Substitutions in a minibinder against a Triticum Copia-like domain

The starting design was a 63-residue minibinder that laid two helices, joined by a loop, against a mostly helical surface of a retrotransposon Copia-like N-terminal domain-containing protein from Triticum. All structures and outcomes here were computed, with each verdict drawn from a modelled complex and none from an experiment.

Target sequence: MATPSIASLGHTITEKLTRENFLVWKARVLPHIKGAGLMGYLDGSIKEPAAVVHTEKDSAGKKEITSSPTPEHAVWVTQDQQILPFFISSLSREVLLQVSSHTTAASIWNALLQSFSSQSRARVIQLCSAIEHTRKGDMTAVAYFTMMVSISDELAAAGKPLDEDDVVDHILQGLLHEPDYNGFVSAISTRT

Starting design: DSDDDSDSDSDPNAPISISEAKSFIRALKLMRRRGSLSKRFERRTRRGEAKAERFIKEQKAKQ

Structure prediction before any mutation:
């Protein structure tokens, strides 16, 4: 009985990668790859072994060099190729054409990271500014907390997760201009 | 909305501080539901909740 392959999960990615949604797409895709145990093929920690081994034979005073495929390389290629159909099914046609020259999971991944890195950096800067400067003002507490948690969630999707206590501290900063909240802020401010 | 149970929710025209304290409690509960909780995060948010609950009780006793 075969374990489920990552390729069979490709249909679960209902929103394909476009120029507009890299951070969200990345956050949905990586857990599938990690759950299948294939992250090492993506990040390069499982290195591609030599494709061939050269054998020199000394027969009757002649030297012959033969080349044969290594079994280790064949296994590596098989595992790497489990990721490609999942990636292909998760990319819009425009993005797929953009990476069409790449033949390994790691090379496609790195090309996507490179292509979208400036978009991700600009958004992270915007989110960092927002979490530092958003105040409750006239919002209800529920609306304010929901907005701050949403900013934190988007930062986590961009690879900059805040721990839960840091999120609380940012929320409390936005309440500093609300005198009626001073007692509640004081009760939460201690990290113990 | 039931017309016969004034204890089940705040009067929309009640002082803003009681309504805001209830919103604050709901907001803390929402934060705890959204993620994996550390014990420190849970204690901090529960302290804030307890303070807001005492405030509401004190304000209702003045009415």
């Amino acid at each position: 009985m075969a374990t489920p392959s990552i390729a069979s999960l490709g249909h679960t990615i209902t929103e394909k990668l476009t120029r507009e949604n890299f951070l969200v797409w990345k956050a949905r895709v990586l857990p599938h790859i990690k759950g299948a145990g294939l992250m090492g093929y993506l990040d390069g920690s499982i290195k591609e072994p030599a494709a061939v081994v050269h054998t020199e034979k000394d027969s009757a005073g002649k030297k012959e060099i033969t080349s044969s495929p290594t079994p280790e390389h064949a296994v590596w290629v098989t595992q790497d190729q489990q990721i490609l159909p999942f990636f292909i099914s998760s990319l819009s046609r425009e993005v797929l054409l953009q990476v069409s020259s790449h033949t390994t999971a790691a090379s496609i991944w790195n090309a996507l990271l490179q292509s979208f890195s400036s978009q991700s950096r600009a958004r992270v800067i915007q989110l960092c500014s927002a979490i530092e400067h958003t105040r409750k003002g006239d919002m209800t507490a529920v609306a304010y907390f929901t907005m701050m948690v949403s900013i934190s969630d988007e930062l986590a999707a961009a690879g900059k997760p805040l721990d839960e206590d840091d999120v609380v501290d940012h929320i409390l900063q936005g309440l500093l201009h609300e005198p009626d909240y001073n007692g509640f802020v004081s009760a939460i401010s201690t990290r113990t | 909305d039931s017309d016969d149970d004034s204890d089940s929710d705040s009067d929309p025209n009640a002082p803003i501080s009681i309504s805001e304290a209830k919103s604050f409690i709901r907001a803390l509960k929402l934060m705890r539901r959204r993620g994996s909780l550390s014990k420190r995060f849970e204690r901090r948010t529960r302290r804030g909740e307890a303070k807001a609950e005492r405030f509401i009780k004190e304000q209702k006793a003045k009415q």

Below, residues numbered up to 63 belong to the binder, and those above 100 to the target. In the first helix, Phe24, Ala27, Leu28 and Met31 gathered around the target's Phe145, while Arg34 formed a salt bridge with Asp153. In the second, Arg40 and Arg44 paired with Asp165, and Phe41 lay against Glu164 and Val168. Both helices touched Phe184. Each step was compared with the parent, the best design up to that point.

1. A27M + R34K was predicted to destabilize the complex. Lys34 kept the salt bridge to Asp153 and the contact with Val149. Met27 reached Leu175 but gave up Val142, and the neighboring Phe24 and Leu28 lost their packing on Phe145. The longer side chain may have crowded this hydrophobic cluster, although the substitutions were not tested separately. The starting design remained the parent.

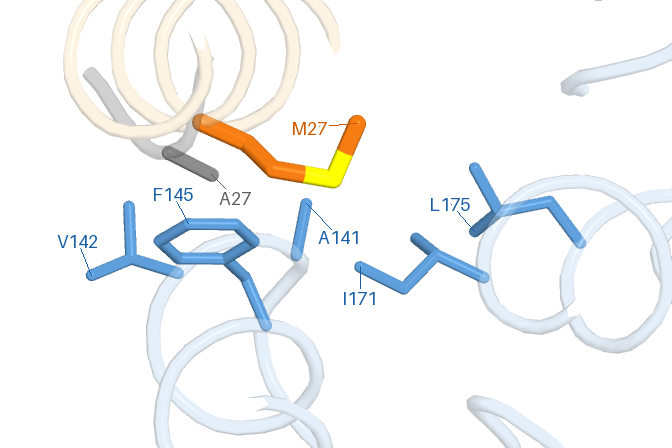
A27M beside target Ala141, Val142, Phe145, Ile171 and Leu175, with the old side chain in gray, the new in orange and target residues in blue. Dashes in these pictures mark polar contacts in a single prediction; the description keeps to bonds found in a majority of the models.

2. A27G + L37I stabilized the predicted complex and became the parent. Where Ala27 had packed on Ala141, Val142 and Phe145, glycine only grazed the latter two, but Phe24 gained contact with Ala141. In the loop, Ile37 settled against Glu164, which leucine had only brushed. Removing a methyl group may have let the first helix sit more snugly, though the loop could equally account for the gain.

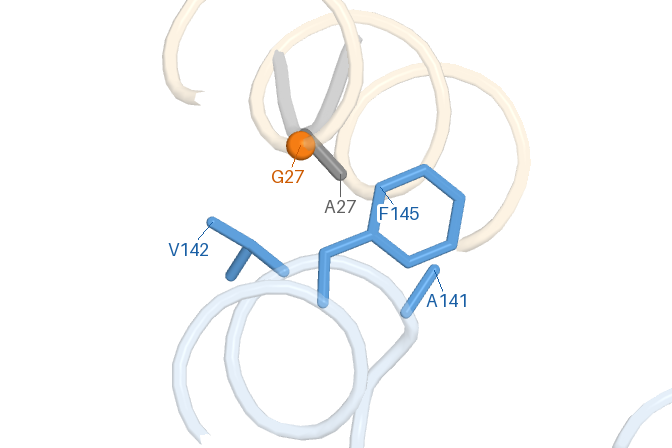
A27G with target Ala141, Val142 and Phe145.

3. For L30T + R40E, the prediction was a less stable complex, so the parent stood. Position 30 made only glancing contacts as either leucine or threonine. Glu40 lost arginine's salt bridge to Asp165 and its hydrogen bond to the backbone of Arg191, and Arg43 let go of Thr192. A carboxylate near Asp165 was plausibly repelled, and threonine may also have suited the helix less well.

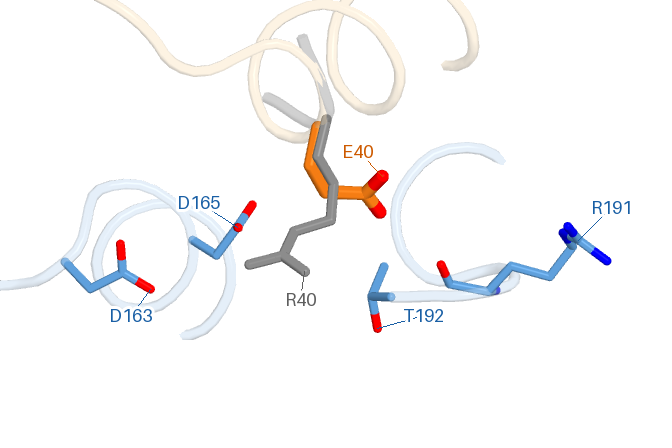
R40E with target Asp163, Asp165, Arg191 and Thr192.

4. F24R + R43D was predicted to destabilize the complex severely and was discarded. No reliable binding arrangement emerged. In the parent, Phe24 had nestled among Ala141, Phe145, Tyr181, Phe184 and Ile188, a nonpolar setting poorly suited to a charge. Aspartate was also probably too short to replace the hydrogen bond from Arg43 to the backbone of Thr192.

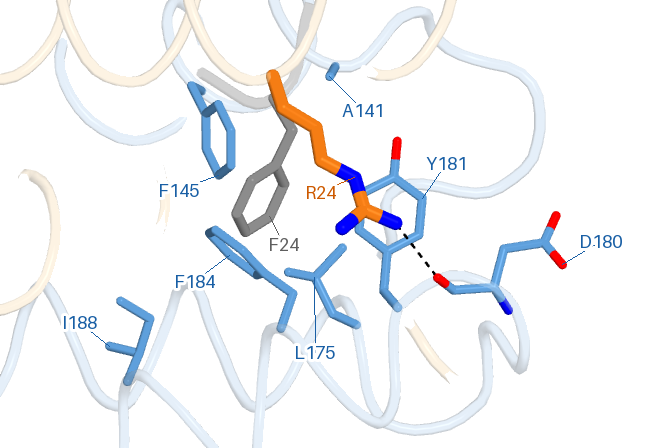
F24R among target Ala141, Phe145, Leu175, Asp180, Tyr181, Phe184 and Ile188.

5. A large predicted destabilization also ruled out F24I + F41H. The binder could not be placed with confidence. Isoleucine preserved hydrophobicity at position 24 but lacked the reach and flat face of a ring, while histidine put a smaller, more polar ring where Phe41 had met Glu164 and Val168. Either could have been responsible.

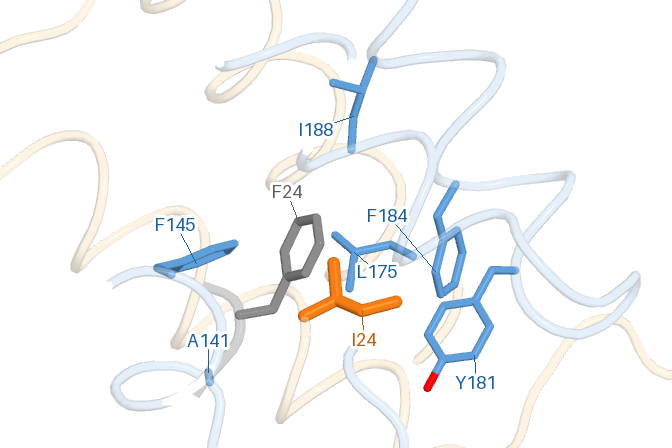
F24I among target Ala141, Phe145, Leu175, Tyr181, Phe184 and Ile188.

6. With A21W + G27F, predicted stability fell sharply, and the parent was retained. The model gave no dependable pose. Ala21 had lain directly against Phe184, and Gly27 close to Val142 and Phe145, so there was probably too little room for large rings. This agreed with step 1, where position 27 had also been enlarged.

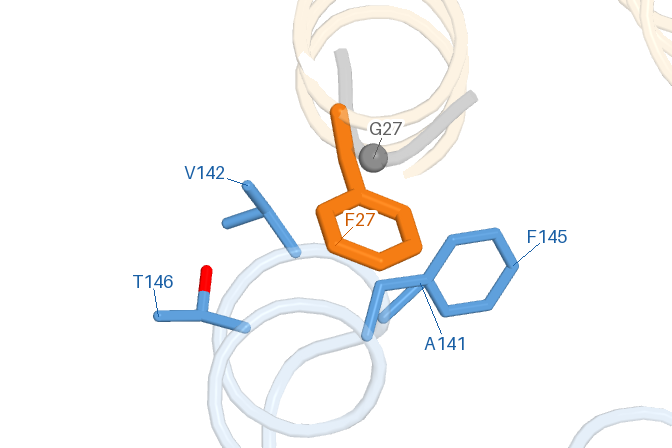
G27F, laid onto the parent's pose, with target Ala141, Val142, Phe145 and Thr146.

7. F41A + R47P strongly destabilized the modelled complex and was dropped. Ala41 scarcely reached Glu164 and Val168. Pro47 still touched Ala187 but could not donate arginine's hydrogen bonds to the backbone of Ala187 and Thr190, and proline tends to distort a helix. Thr45 moved onto Val168 and Ile188 while Leu28 left Ile188, suggesting that the helices had shifted.

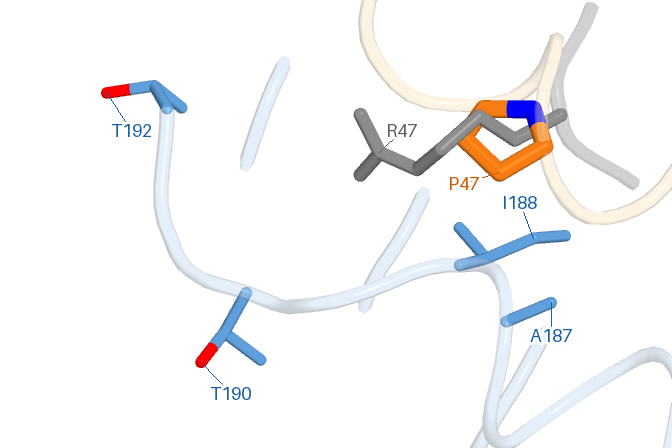
R47P with target Ala187, Ile188, Thr190 and Thr192.

8. A21G + R40K was predicted to destabilize the complex greatly, leaving the parent in place. Neither new residue held a consistent contact with the target. Glycine removed the methyl group that had rested on Phe184 and may have loosened the helix. Lysine kept the positive charge but did not reproduce arginine's links to Asp165 and Arg191.

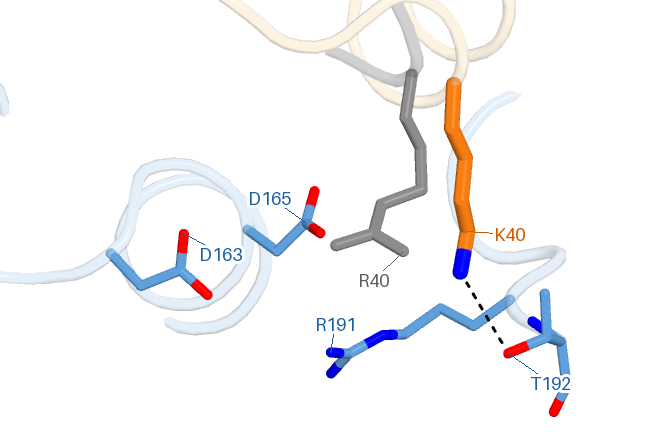
R40K with target Asp163, Asp165, Arg191 and Thr192.

9. L30M + F41Y was predicted to stabilize the complex and became the new parent. Met30 packed on Phe145 and Thr146, whereas leucine had hardly engaged the target. Tyr41 kept the contact with Val168, traded Glu164 for Asp165, Leu172 and Ile188, and hydrogen-bonded to Asp169. A ring tipped with a hydroxyl seemed well matched to this border between nonpolar and acidic residues, though Met30 may have shared the credit.

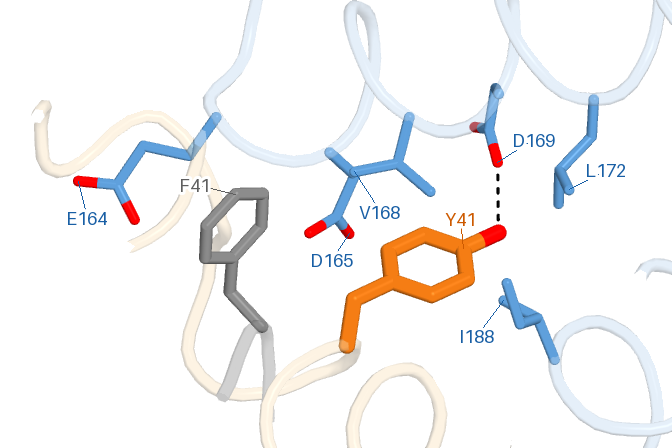
F41Y with target Glu164, Asp165, Val168, Asp169, Leu172 and Ile188.

10. S38Q + Y41I brought a large predicted destabilization and was not kept. The binder's position became uncertain. Ser38 had packed on Glu164 and hydrogen-bonded to Asp165, a close fit that the longer glutamine might not have matched. Isoleucine offered neither tyrosine's ring nor a hydroxyl for Asp169.

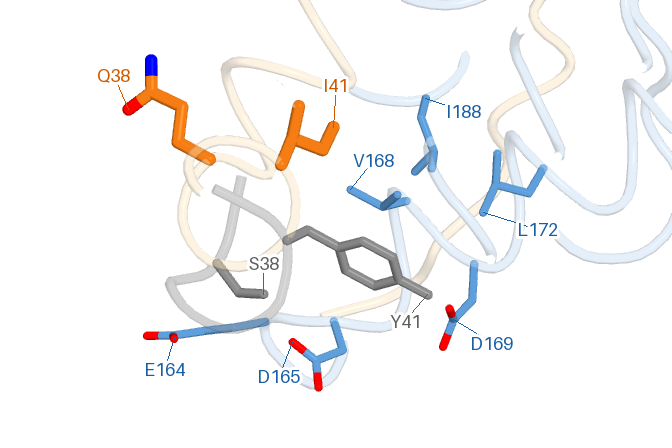
Y41I + S38Q, laid onto the parent's pose, with target Glu164, Asp165, Val168, Asp169, Leu172 and Ile188.

11. The complex was predicted to be far less stable with M31Y + A52L, which was set aside. No credible pose was found. The flexible Met31 had fitted among Phe145, Val149 and Ile171, and Ala52 had sat against Phe184. Both replacements added bulk, so crowding at either site was a reasonable explanation.

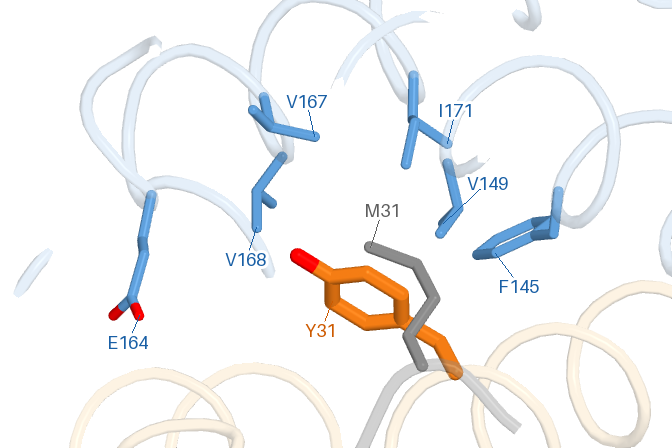
M31Y with target Phe145, Val149, Glu164, Val167, Val168 and Ile171.

12. S23D + M31E was likewise predicted to destabilize the complex severely and was rejected. It too lacked a well-defined pose. Ser23 had hydrogen-bonded to the backbone of Ala141 and Val142, a geometry that aspartate might not preserve. Glu31 would have brought a charge into methionine's hydrophobic niche, probably at a high cost in lost hydration.

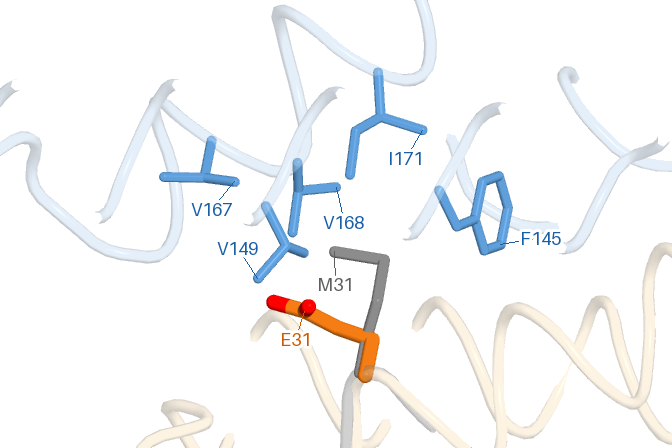
M31E with target Phe145, Val149, Val167, Val168 and Ile171.

13. Under S23T + F24G, predicted stability dropped steeply, and the parent was unchanged. The model could not settle on a placement. Threonine retained the hydroxyl of Ser23 but added a branch, while glycine would have left Phe24's pocket empty. Alongside steps 4 and 5, this pointed to a need for the ring, although each of those variants also carried a second substitution.

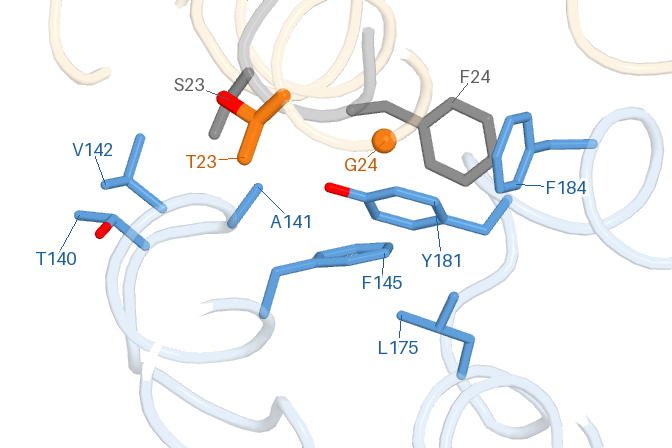
F24G + S23T with target Thr140, Ala141, Val142, Phe145, Leu175, Tyr181 and Phe184.

14. I37L + R40N stabilized the predicted complex and was carried forward. Ile37 no longer had a steady contact in the parent, and the restored leucine packed on Glu164. Asn40 gave up the salt bridge to Asp165 and only brushed Arg191. Elsewhere, Phe24 reached Leu175, Leu28 regained Ile188 and Met31 met Val167, although Tyr41 lost Leu172 and Ile188. The salt bridge was thus dispensable here, so its loss need not explain steps 3 and 8. The gain may have come from better seating of the first helix.

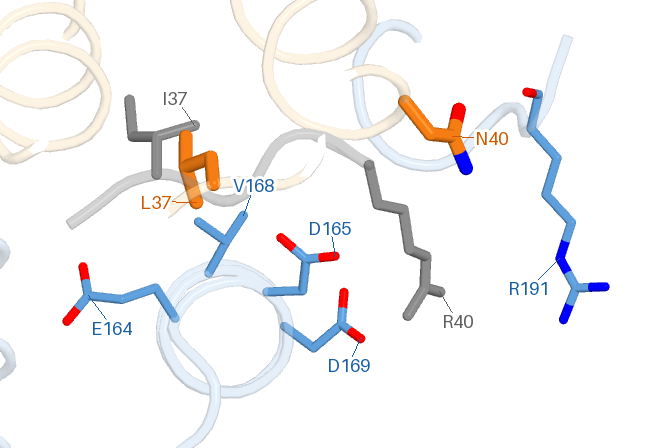
I37L + R40N with target Glu164, Asp165, Val168, Asp169 and Arg191.

15. Y41Q + R44K was predicted to destabilize the complex greatly and was not adopted. Gln41 still packed on Asp165 and Val168 and hydrogen-bonded to Asp169, so that bond alone did not secure the interface. Lys44 touched Ile188 but lost arginine's hydrogen bond to its backbone and the contact with Arg191. Arg47 also withdrew from Ala187 and Thr192, suggesting that the second helix had loosened.

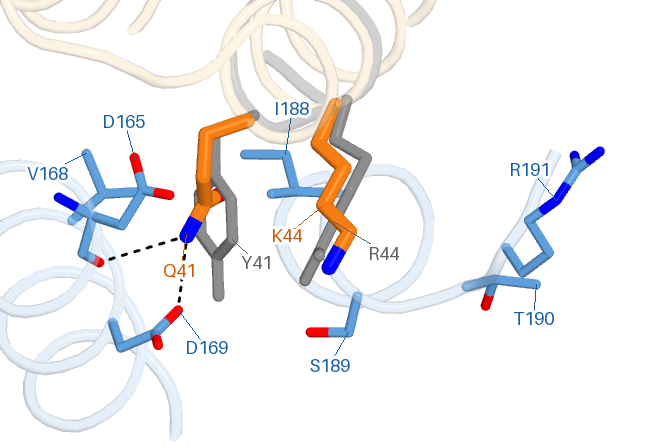
Y41Q + R44K with target Asp165, Val168, Asp169, Ile188, Ser189, Thr190 and Arg191.

The best design was the product of step 14, carrying A27G + L30M + R40N + F41Y relative to the start. It was predicted to form a far more stable complex than the starting design, with a confidently modelled interface.

Final design: DSDDDSDSDSDPNAPISISEAKSFIRGLKMMRRRGSLSKNYERRTRRGEAKAERFIKEQKAKQ

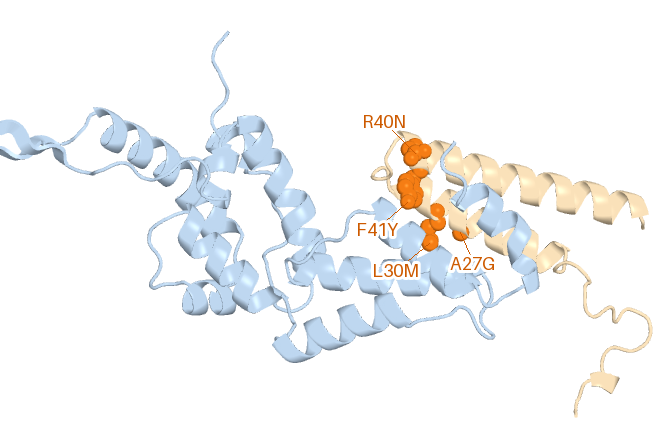
The whole final complex, with the target in pale blue, the binder in pale orange and side chains that differ from the start as orange spheres.

Because substitutions came in pairs, the preferences at individual positions remained inferences. The predictions favored a hydrophobic center around the target's Phe145, Phe184 and Ile188, served by phenylalanine at binder position 24, leucine at 28 and methionines at 30 and 31. Close approaches favored small residues: alanine at 21 and 52, glycine at 27, and serine at 23 and 38. Along the target's acidic edge, the best design placed Arg34 by Asp153, Leu37 on Glu164 and Tyr41 between Val168 and Asp169, with neutral asparagine sufficing at 40. Arg44 and Arg47 held the target backbone between Ala187 and Thr192. The predictions argued against charges at 24 or 31, added bulk at the close approaches, removal of the rings at 24 or 41, proline in the second helix, and assuming that lysine could stand in for arginine.